# Editing a minibinder against a Pseudomonadota translational machinery protein

The target is a translational machinery protein from Pseudomonadota.

Target sequence: MSVSHAVVWLDHQHAQILNPDAPEAPAVMLHAHAYQTRQHGSRVRTEHEFFGAVCDALSKAGEILVTGGHTAQADFRHYVGKHRAALAPQIAGWEILDRPTEAQLRVYAQHYFRRHDRMTGDTPLR

Starting minibinder: SPNPMAAILSVAYRAQQIFIETGDYDRAVAYIRQNAAPEDLSIVLPVFKYLADDERERRRERARQ

The two are predicted to dock like this:
């Protein structure tokens, strides 16, 4: 059976999530949002809520590629391990990528999963 | 097709567009309930809620300016 794939590109403010196997399906963009209280120390809570939403959106993927900068990936990896451990086995890899467009992210992920799947099956590289 | 990620993302995206265009949260939720598989609702609804809350926040920011 084929495995459904997902890729996310993230920093601390934005996440672009797409399925590289479905070129007609649009990406979903999640944004961290500011909490509108007198106490703006909720930045950490907002980021936690943001990473939670990212994990929710990825939860049905059989294999996940996480991309982004070093710091954002490290923080997201920590969040997953602490709060969403069930997602961790679905993460096939972590790749540094600097703010790609939707089209760039899709092509990158297609190439990644073709290489990844070649190690476990015969998928031609393009 | 066995591509639950594509299905989930498509329904969430379309619901967001309905909400952006109409301002009608309940109409967008109705779309999700009609177009998502029942087993996907526990994912699509919270994802849409997050997207809708973000859009409401953007509207509040614009209204203050």
């Amino acid at each position: 059976m084929s495995v459904s794939h997902a890729v996310v590109w993230l920093d601390h403010q934005h996440a672009q999530i797409l399925n590289p196997d479905a070129p007609e399906a649009p990406a979903v963009m999640l944004h961290a949002h500011a909490y509108q209280t007198r106490q703006h120390g909720s930045r950490v809570r907002t980021e936690h809520e943001f990473f939670g939403a990212v994990c929710d959106a990825l939860s049905k993927a059989g294999e996940i590629l996480v991309t982004g900068g070093h710091t954002a990936q490290a923080d997201f990896r920590h969040y997953v391990g602490k709060h969403r451990a069930a997602l961790a086995p679905q993460i096939a890899g972590w790749e540094i990528l600097d703010r790609p467009t939707e089209a760039q992210l899709r092509v990158y992920a297609q190439h990644y999963f073709r290489r990844h799947d070649r190690m476990t099956g015969d998928t031609p590289l393009r | 097709s066995p591509n639950p990620m594509a299905a989930i993302l498509s329904v969430a995206y379309r619901a967001q567009q309905i909400f952006i265009e109409t301002g009608d949260y309940d109409r967008a939720v109705a779309y999700i309930r009609q177009n998502a598989a029942p087993e996907d609702l526990s994912i699509v609804l919270p994802v849409f809620k997050y997207l809708a809350d973000d859009e409401r926040e953007r509207r509040r920011e614009r209204a203050r300016q």

However plausible they look, all structures and binding effects here are computed, not measured.

## Step 1: L9I

Will L9I let the binder engage the target more strongly? No, predicted binding is far weaker. The binder's L9, in helix 1, rests against the target's strand residues I17, L18 and V28, whereas the isoleucine variant cannot be placed reliably. Isoleucine is just as greasy but branches closer to the backbone, so shape probably matters here.

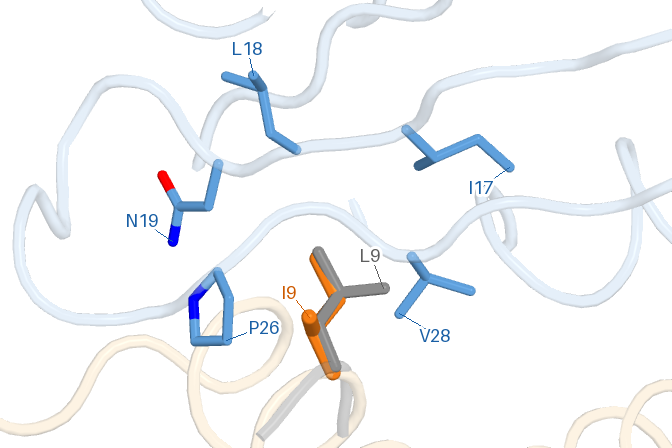
L9I, with the old side chain in gray, the new one in orange, and target residues I17, L18 and V28 among those in blue. Only one of the repeated predictions is pictured each time, with dashes for its possible hydrogen bonds; the text goes by what most predictions agree on, which may be fewer bonds.

## Step 2: E39Y

True or false: E39Y would cost the binder some of its binding. True, and the predicted loss is large. The binder's E39, in helix 3, makes a backbone hydrogen bond to the target's K60. Tyrosine could in principle keep such a bond, yet the modelled complex becomes uncertain, and the contacts don't explain why.

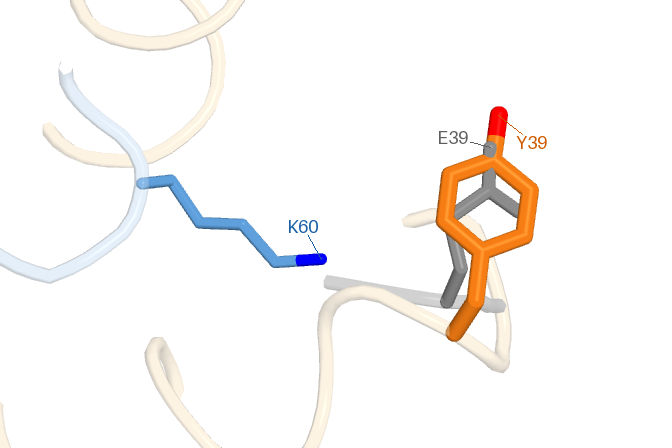
E39Y beside the target's K60.

## Step 3: E39Y/D40Y

What consequence does E39Y/D40Y have for binding? It is predicted to become much weaker. The binder's D40 forms a salt bridge with the target's K60, which uncharged tyrosine cannot do, and no dependable binding position emerges. Since E39Y is already damaging alone, the cost of losing that bridge is unknown.

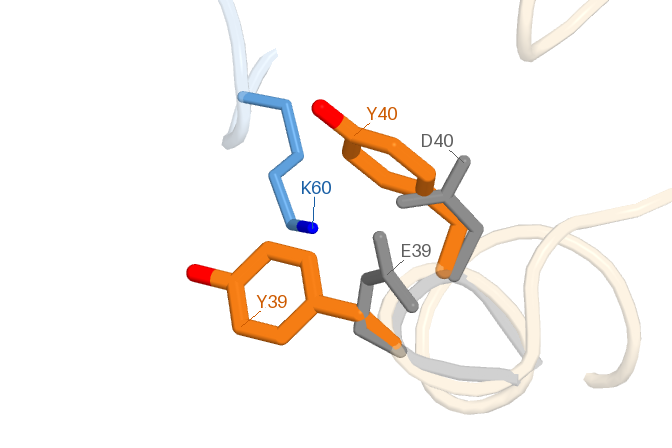
E39Y/D40Y laid onto the earlier design's pose, near the target's K60.

## Step 4: P4W

What's the binding outcome of P4W? A large predicted reduction. The binder's P4 sits at the start of helix 1 against the target's S4, and with tryptophan the binder's placement is unclear. Proline often suits the first turn of a helix, and a bulky replacement may both lose that benefit and crowd the site.

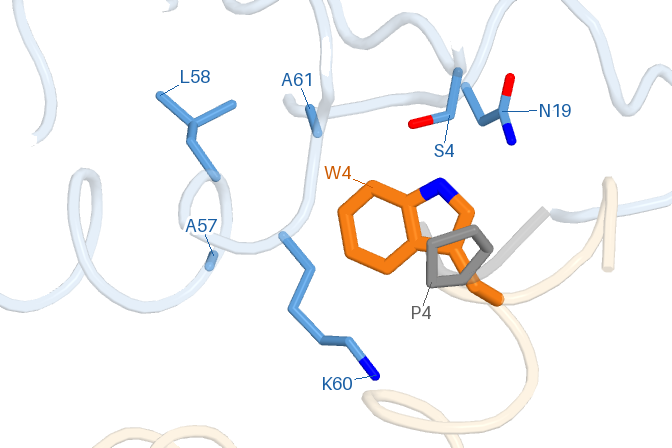
P4W with target residues including S4, N19 and K60.

## Step 5: L9V/E61D

True or false: compared with the running best, L9V/E61D changes binding very little. False; computed binding deteriorates sharply. The variant has no trustworthy docked position. Valine is shorter than leucine and may fail to reach the target's I17, L18 and V28, while the binder's E61, in helix 3, has no steady contact to lose. That echoes L9I, although these two edits aren't separated.

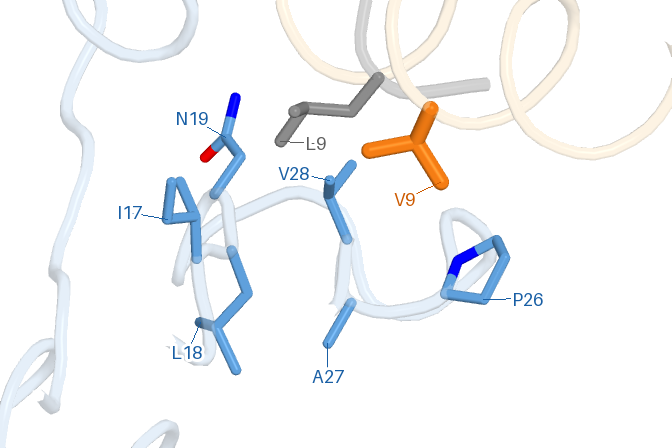
L9V facing the target's I17, L18 and V28.

## Step 6: P4N

Will P4N give the binder a stronger hold on the target? No, its predicted hold is weaker. Proline's contact with the target's S4 again gives way to an uncertain complex. The small, polar asparagine does less harm than tryptophan, which suggests that bulk is only part of the problem and that proline itself is useful.

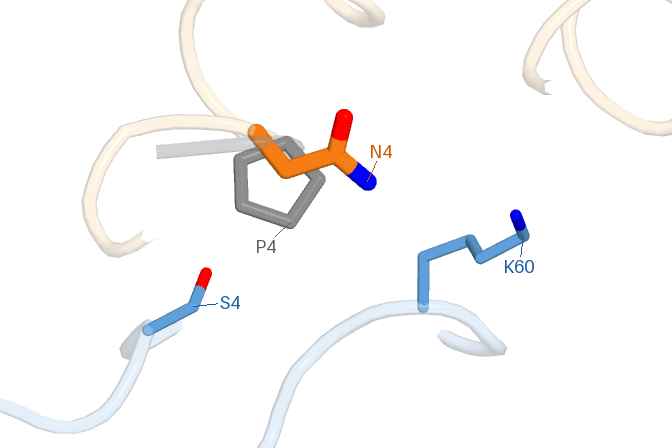
P4N near the target's S4 and K60.

## Step 7: M5L/D54L

True or false: M5L/D54L would sacrifice some binding. True, a great deal is predicted to go. In helix 1, the binder's M5 nestles among the target's A6, N19, L58, K60 and A61, and in helix 3 its D54 lies against the target's H31. The variant cannot be positioned with confidence. Leucine may lack methionine's reach or suit the histidine less than aspartate does, and either edit could be responsible.

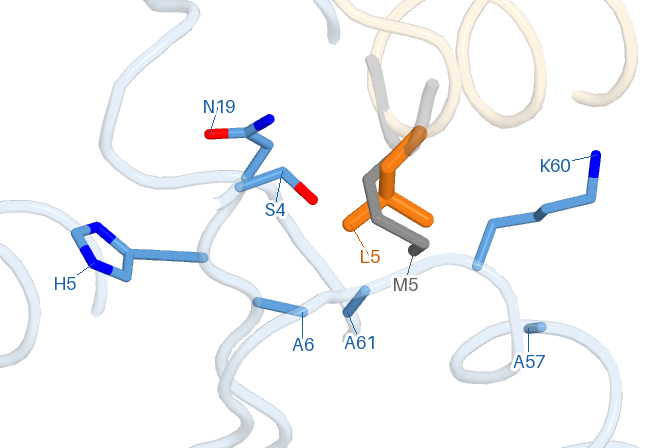
M5L among target residues including A6, N19, K60 and A61.

## Step 8: N3V/D54T

What does N3V/D54T do to binding? Modelled binding becomes far weaker. The binder's loop residue N3 hydrogen-bonds to the target's N19, which a valine side chain cannot do. Threonine removes a negative charge beside the target's H31 and is also a poor helix former. With no reliable structure for the variant, neither edit can be singled out.

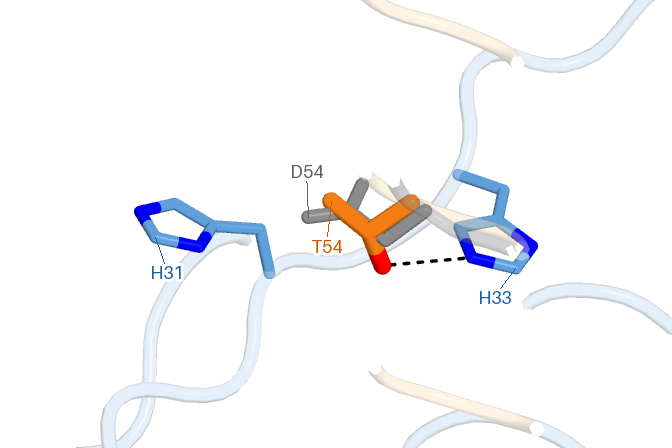
D54T beside the target's H31 and H33.

## Step 9: Y13H/P46R

How does binding come out with Y13H/P46R? It is predicted to improve. In binder helix 1, histidine keeps tyrosine's contact with the target's P26. In helix 3, P46 only grazes the target's D56, whereas arginine lies against it and forms a salt bridge. The new charge pair and the removal of a mid-helix proline are plausible reasons, but Y13H may contribute too. Both edits are carried forward into the running best.

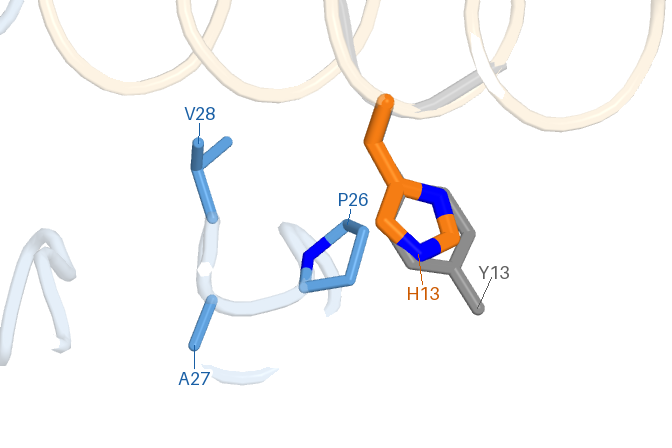
Y13H next to the target's P26, A27 and V28.

## Step 10: V47Q

True or false: V47Q leaves binding close to that of the running best. False; predicted binding falls steeply. The binder's V47, in helix 3, sits against D56 and A57 on a target helix, and with glutamine the docking becomes doubtful. A longer, polar side chain probably fits badly where the two helices meet.

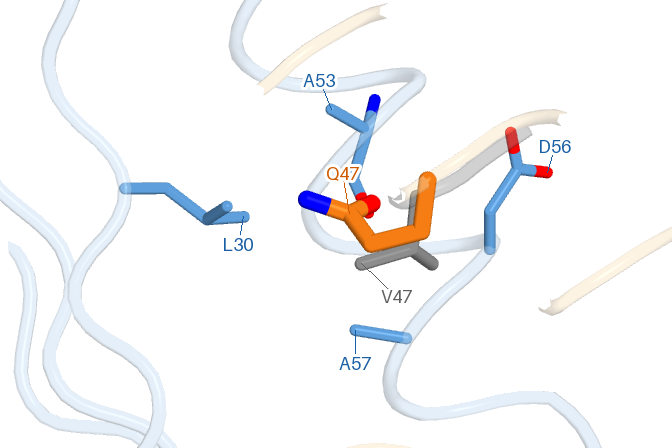
V47Q laid onto the earlier design's pose, with the target's L30, A53, D56 and A57.

## Step 11: I8P/E39L

Will I8P/E39L help the binder engage more strongly? No, it is expected to engage less strongly. The binder's I8 and E39 both touch the target's K60, and neither replacement keeps a steady contact. The binder shifts, and its M5 loses the target's A6, L58 and A61. Proline may distort helix 1, though E39L could share the blame.

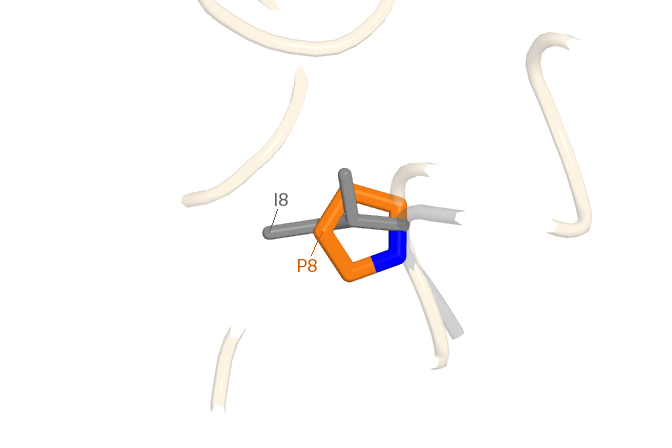
I8P, with the old binder laid onto the new pose and no target residue close enough to draw.

## Step 12: S42D

True or false: S42D would cost the binder some binding. False; it gains predicted binding. Neither serine nor aspartate at this helix 3 position touches the target consistently, so the contacts leave the gain unexplained. S42D joins the running best.

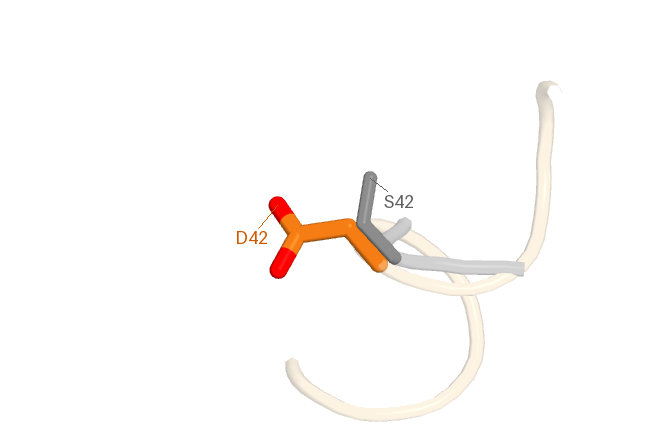
S42D, with no target residue near enough to show.

## Step 13: R46G/E57K

What consequence does R46G/E57K have for binding? Computed binding becomes much weaker. Glycine gives up the salt bridge to the target's D56, and the binder's V47 loses touch with that residue too. Further along helix 3, position 57 trades the target's A34 for H33. Losing a charge pair and loosening a helix with glycine could explain the drop, but neither edit is tested alone.

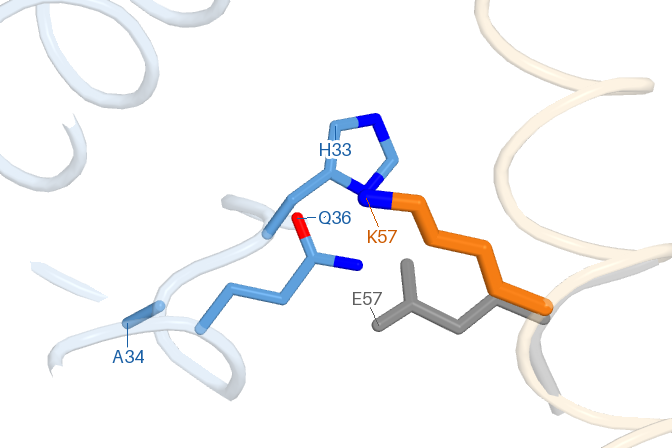
E57K near the target's H33, A34 and Q36.

## Step 14: M5F

What's the binding outcome of M5F? A predicted improvement. Phenylalanine keeps methionine's contacts with the target's A6, N19, L58 and A61, drops K60, and reaches I17 and L18. The ring seems to fill this largely hydrophobic site better, enough to outweigh a lost hydrogen bond between the binder's N3 and the target's N19. M5F is carried forward.

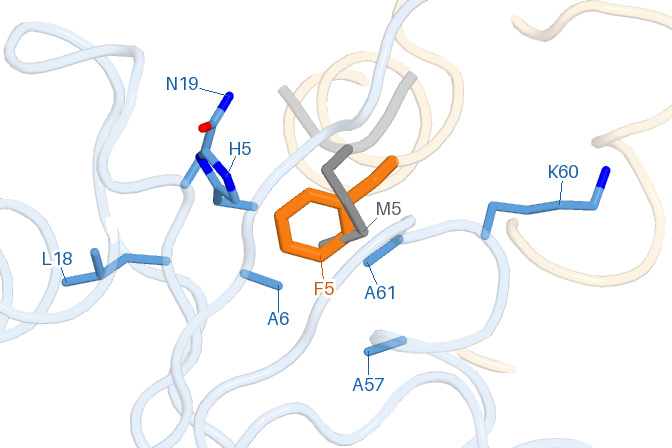
M5F among target residues including A6, L18, N19 and A61.

## Step 15: F5L

True or false: against the running best, F5L makes little difference. False; modelled binding deteriorates badly. Leucine holds none of the ring's contacts steadily, including those with the target's I17, L18 and L58, and the binder's P4 loses its contact with the target's K60. Being hydrophobic is apparently not enough, as leucine lacks the reach of both phenylalanine and methionine.

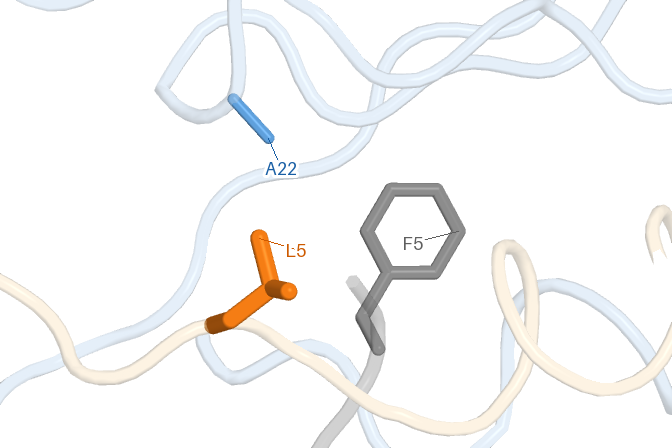
F5L, with the old binder laid onto the new pose and the target's A22 shown.

## Step 16: D53Y

Will D53Y let the binder grip the target more strongly? No, about as strongly, by prediction. The binder's D53, in helix 3, only brushes the target's H33. Tyrosine settles against the target's H33 and Y35, and the binder's Y50 gains a backbone hydrogen bond to that same histidine. These extra contacts bring no clear computed benefit, and the edit isn't kept.

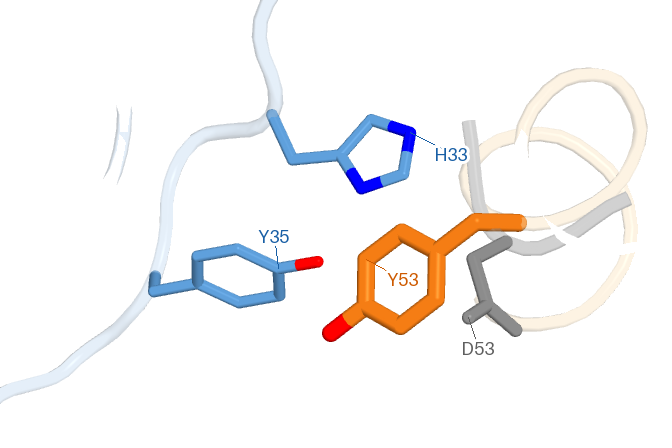
D53Y beside the target's H33 and Y35.

## Step 17: N3S/F5M

True or false: N3S/F5M would give up some binding. True, and the expected loss is large. Serine hydrogen-bonds to the target's N19, which the binder's N3 now scarcely reaches. Methionine keeps the target's A6, L58 and A61 but loses I17, L18 and N19, and the binder's P4 parts from the target's K60. Step 14 suggests that removing the ring accounts for some of the drop, while serine's share is unknown.

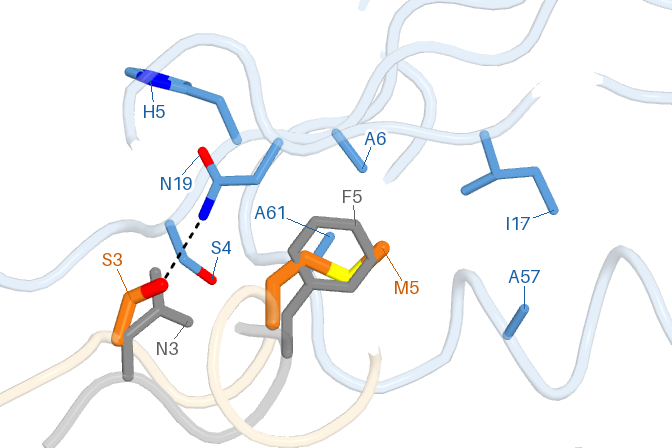
N3S/F5M with target residues including A6, I17, N19 and A61.

## Step 18: E57T

What effect does E57T have on binding? Essentially none is predicted. Glutamate and threonine at this helix 3 position both just skim the target's A34, so the negative charge seems dispensable. The running best keeps E57.

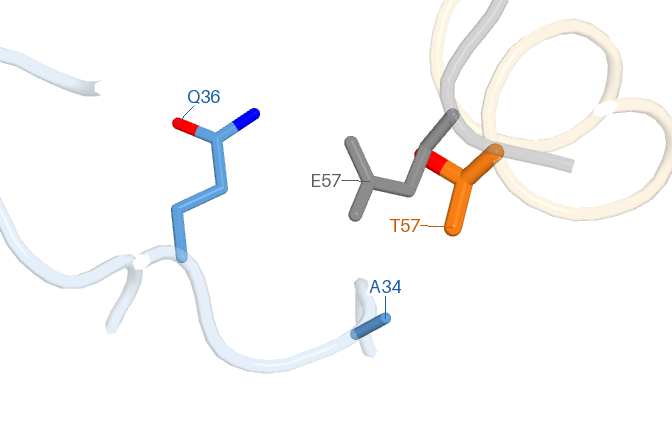
E57T near the target's A34 and Q36.

## Step 19: E57D

How does binding come out with E57D? There is no meaningful predicted shift. Where glutamate hardly meets the target's A34, the shorter aspartate leans on the target's H33 and hydrogen-bonds to it. At the rim of an interface, such a bond may simply replace one to water. The edit isn't kept.

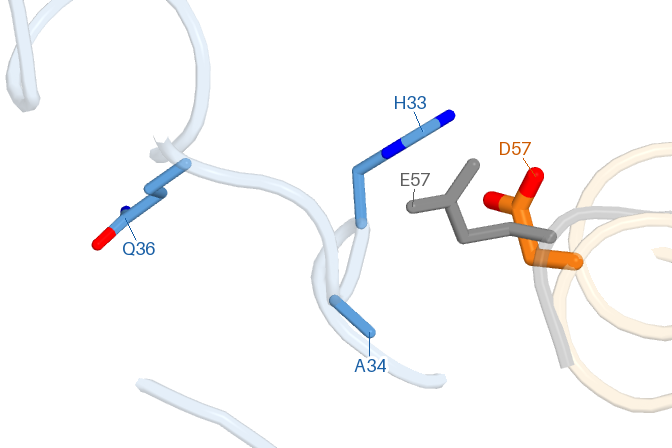
E57D near the target's H33, A34 and Q36.

## The final design: M5F/Y13H/S42D/P46R

The best design overall is the one from step 14. It is predicted to bind far better than the starting minibinder, and its interface is modelled with confidence.

Final sequence: SPNPFAAILSVAHRAQQIFIETGDYDRAVAYIRQNAAPEDLDIVLRVFKYLADDERERRRERARQ

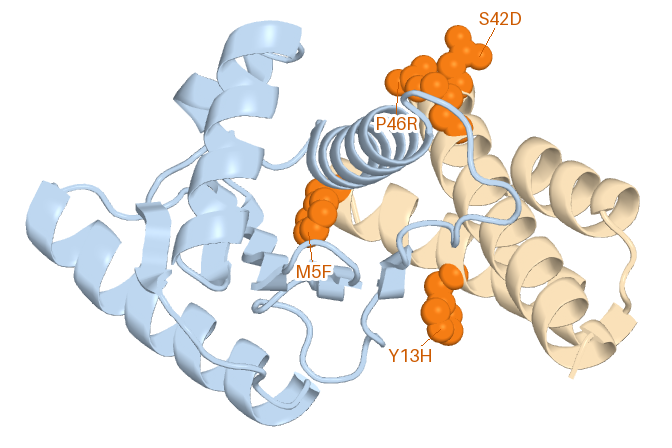
The final complex, with the target in pale blue, the binder in pale orange, and the M5F/Y13H/S42D/P46R side chains as orange spheres.

## What this target wants from a binder

On binder helix 1, the predictions favor hydrophobic side chains of particular shapes. Phenylalanine is the best of those tried at position 5, where it spans the target's A6, I17, L18, N19, L58 and A61. Leucine suits position 9, against the target's I17, L18 and V28, and proline is preferred at position 4.

On helix 3, they favor a compact, nonpolar V47 against the target's D56 and A57, with complementary charges nearby: the binder's D40 pairs with the target's K60, and its R46 with the target's D56. The binder's R46 arrives together with H13, so the two share the credit, and its D42 helps for no visible reason. The binder's Y50 and L51 cover the area around the target's L30, and its I43 meets the target's K60, though no edit tests these three.

The predictions argue against leucine at binder position 5, isoleucine or valine at 9, glutamine at 47 and tyrosine at 39. On the weaker evidence of paired edits, they also discourage proline at 8 and glycine at 46, both within helices. Added contacts at binder positions 53 and 57 make little computed difference, so the predictions favor a close fit at the hydrophobic center over more contacts at the rim.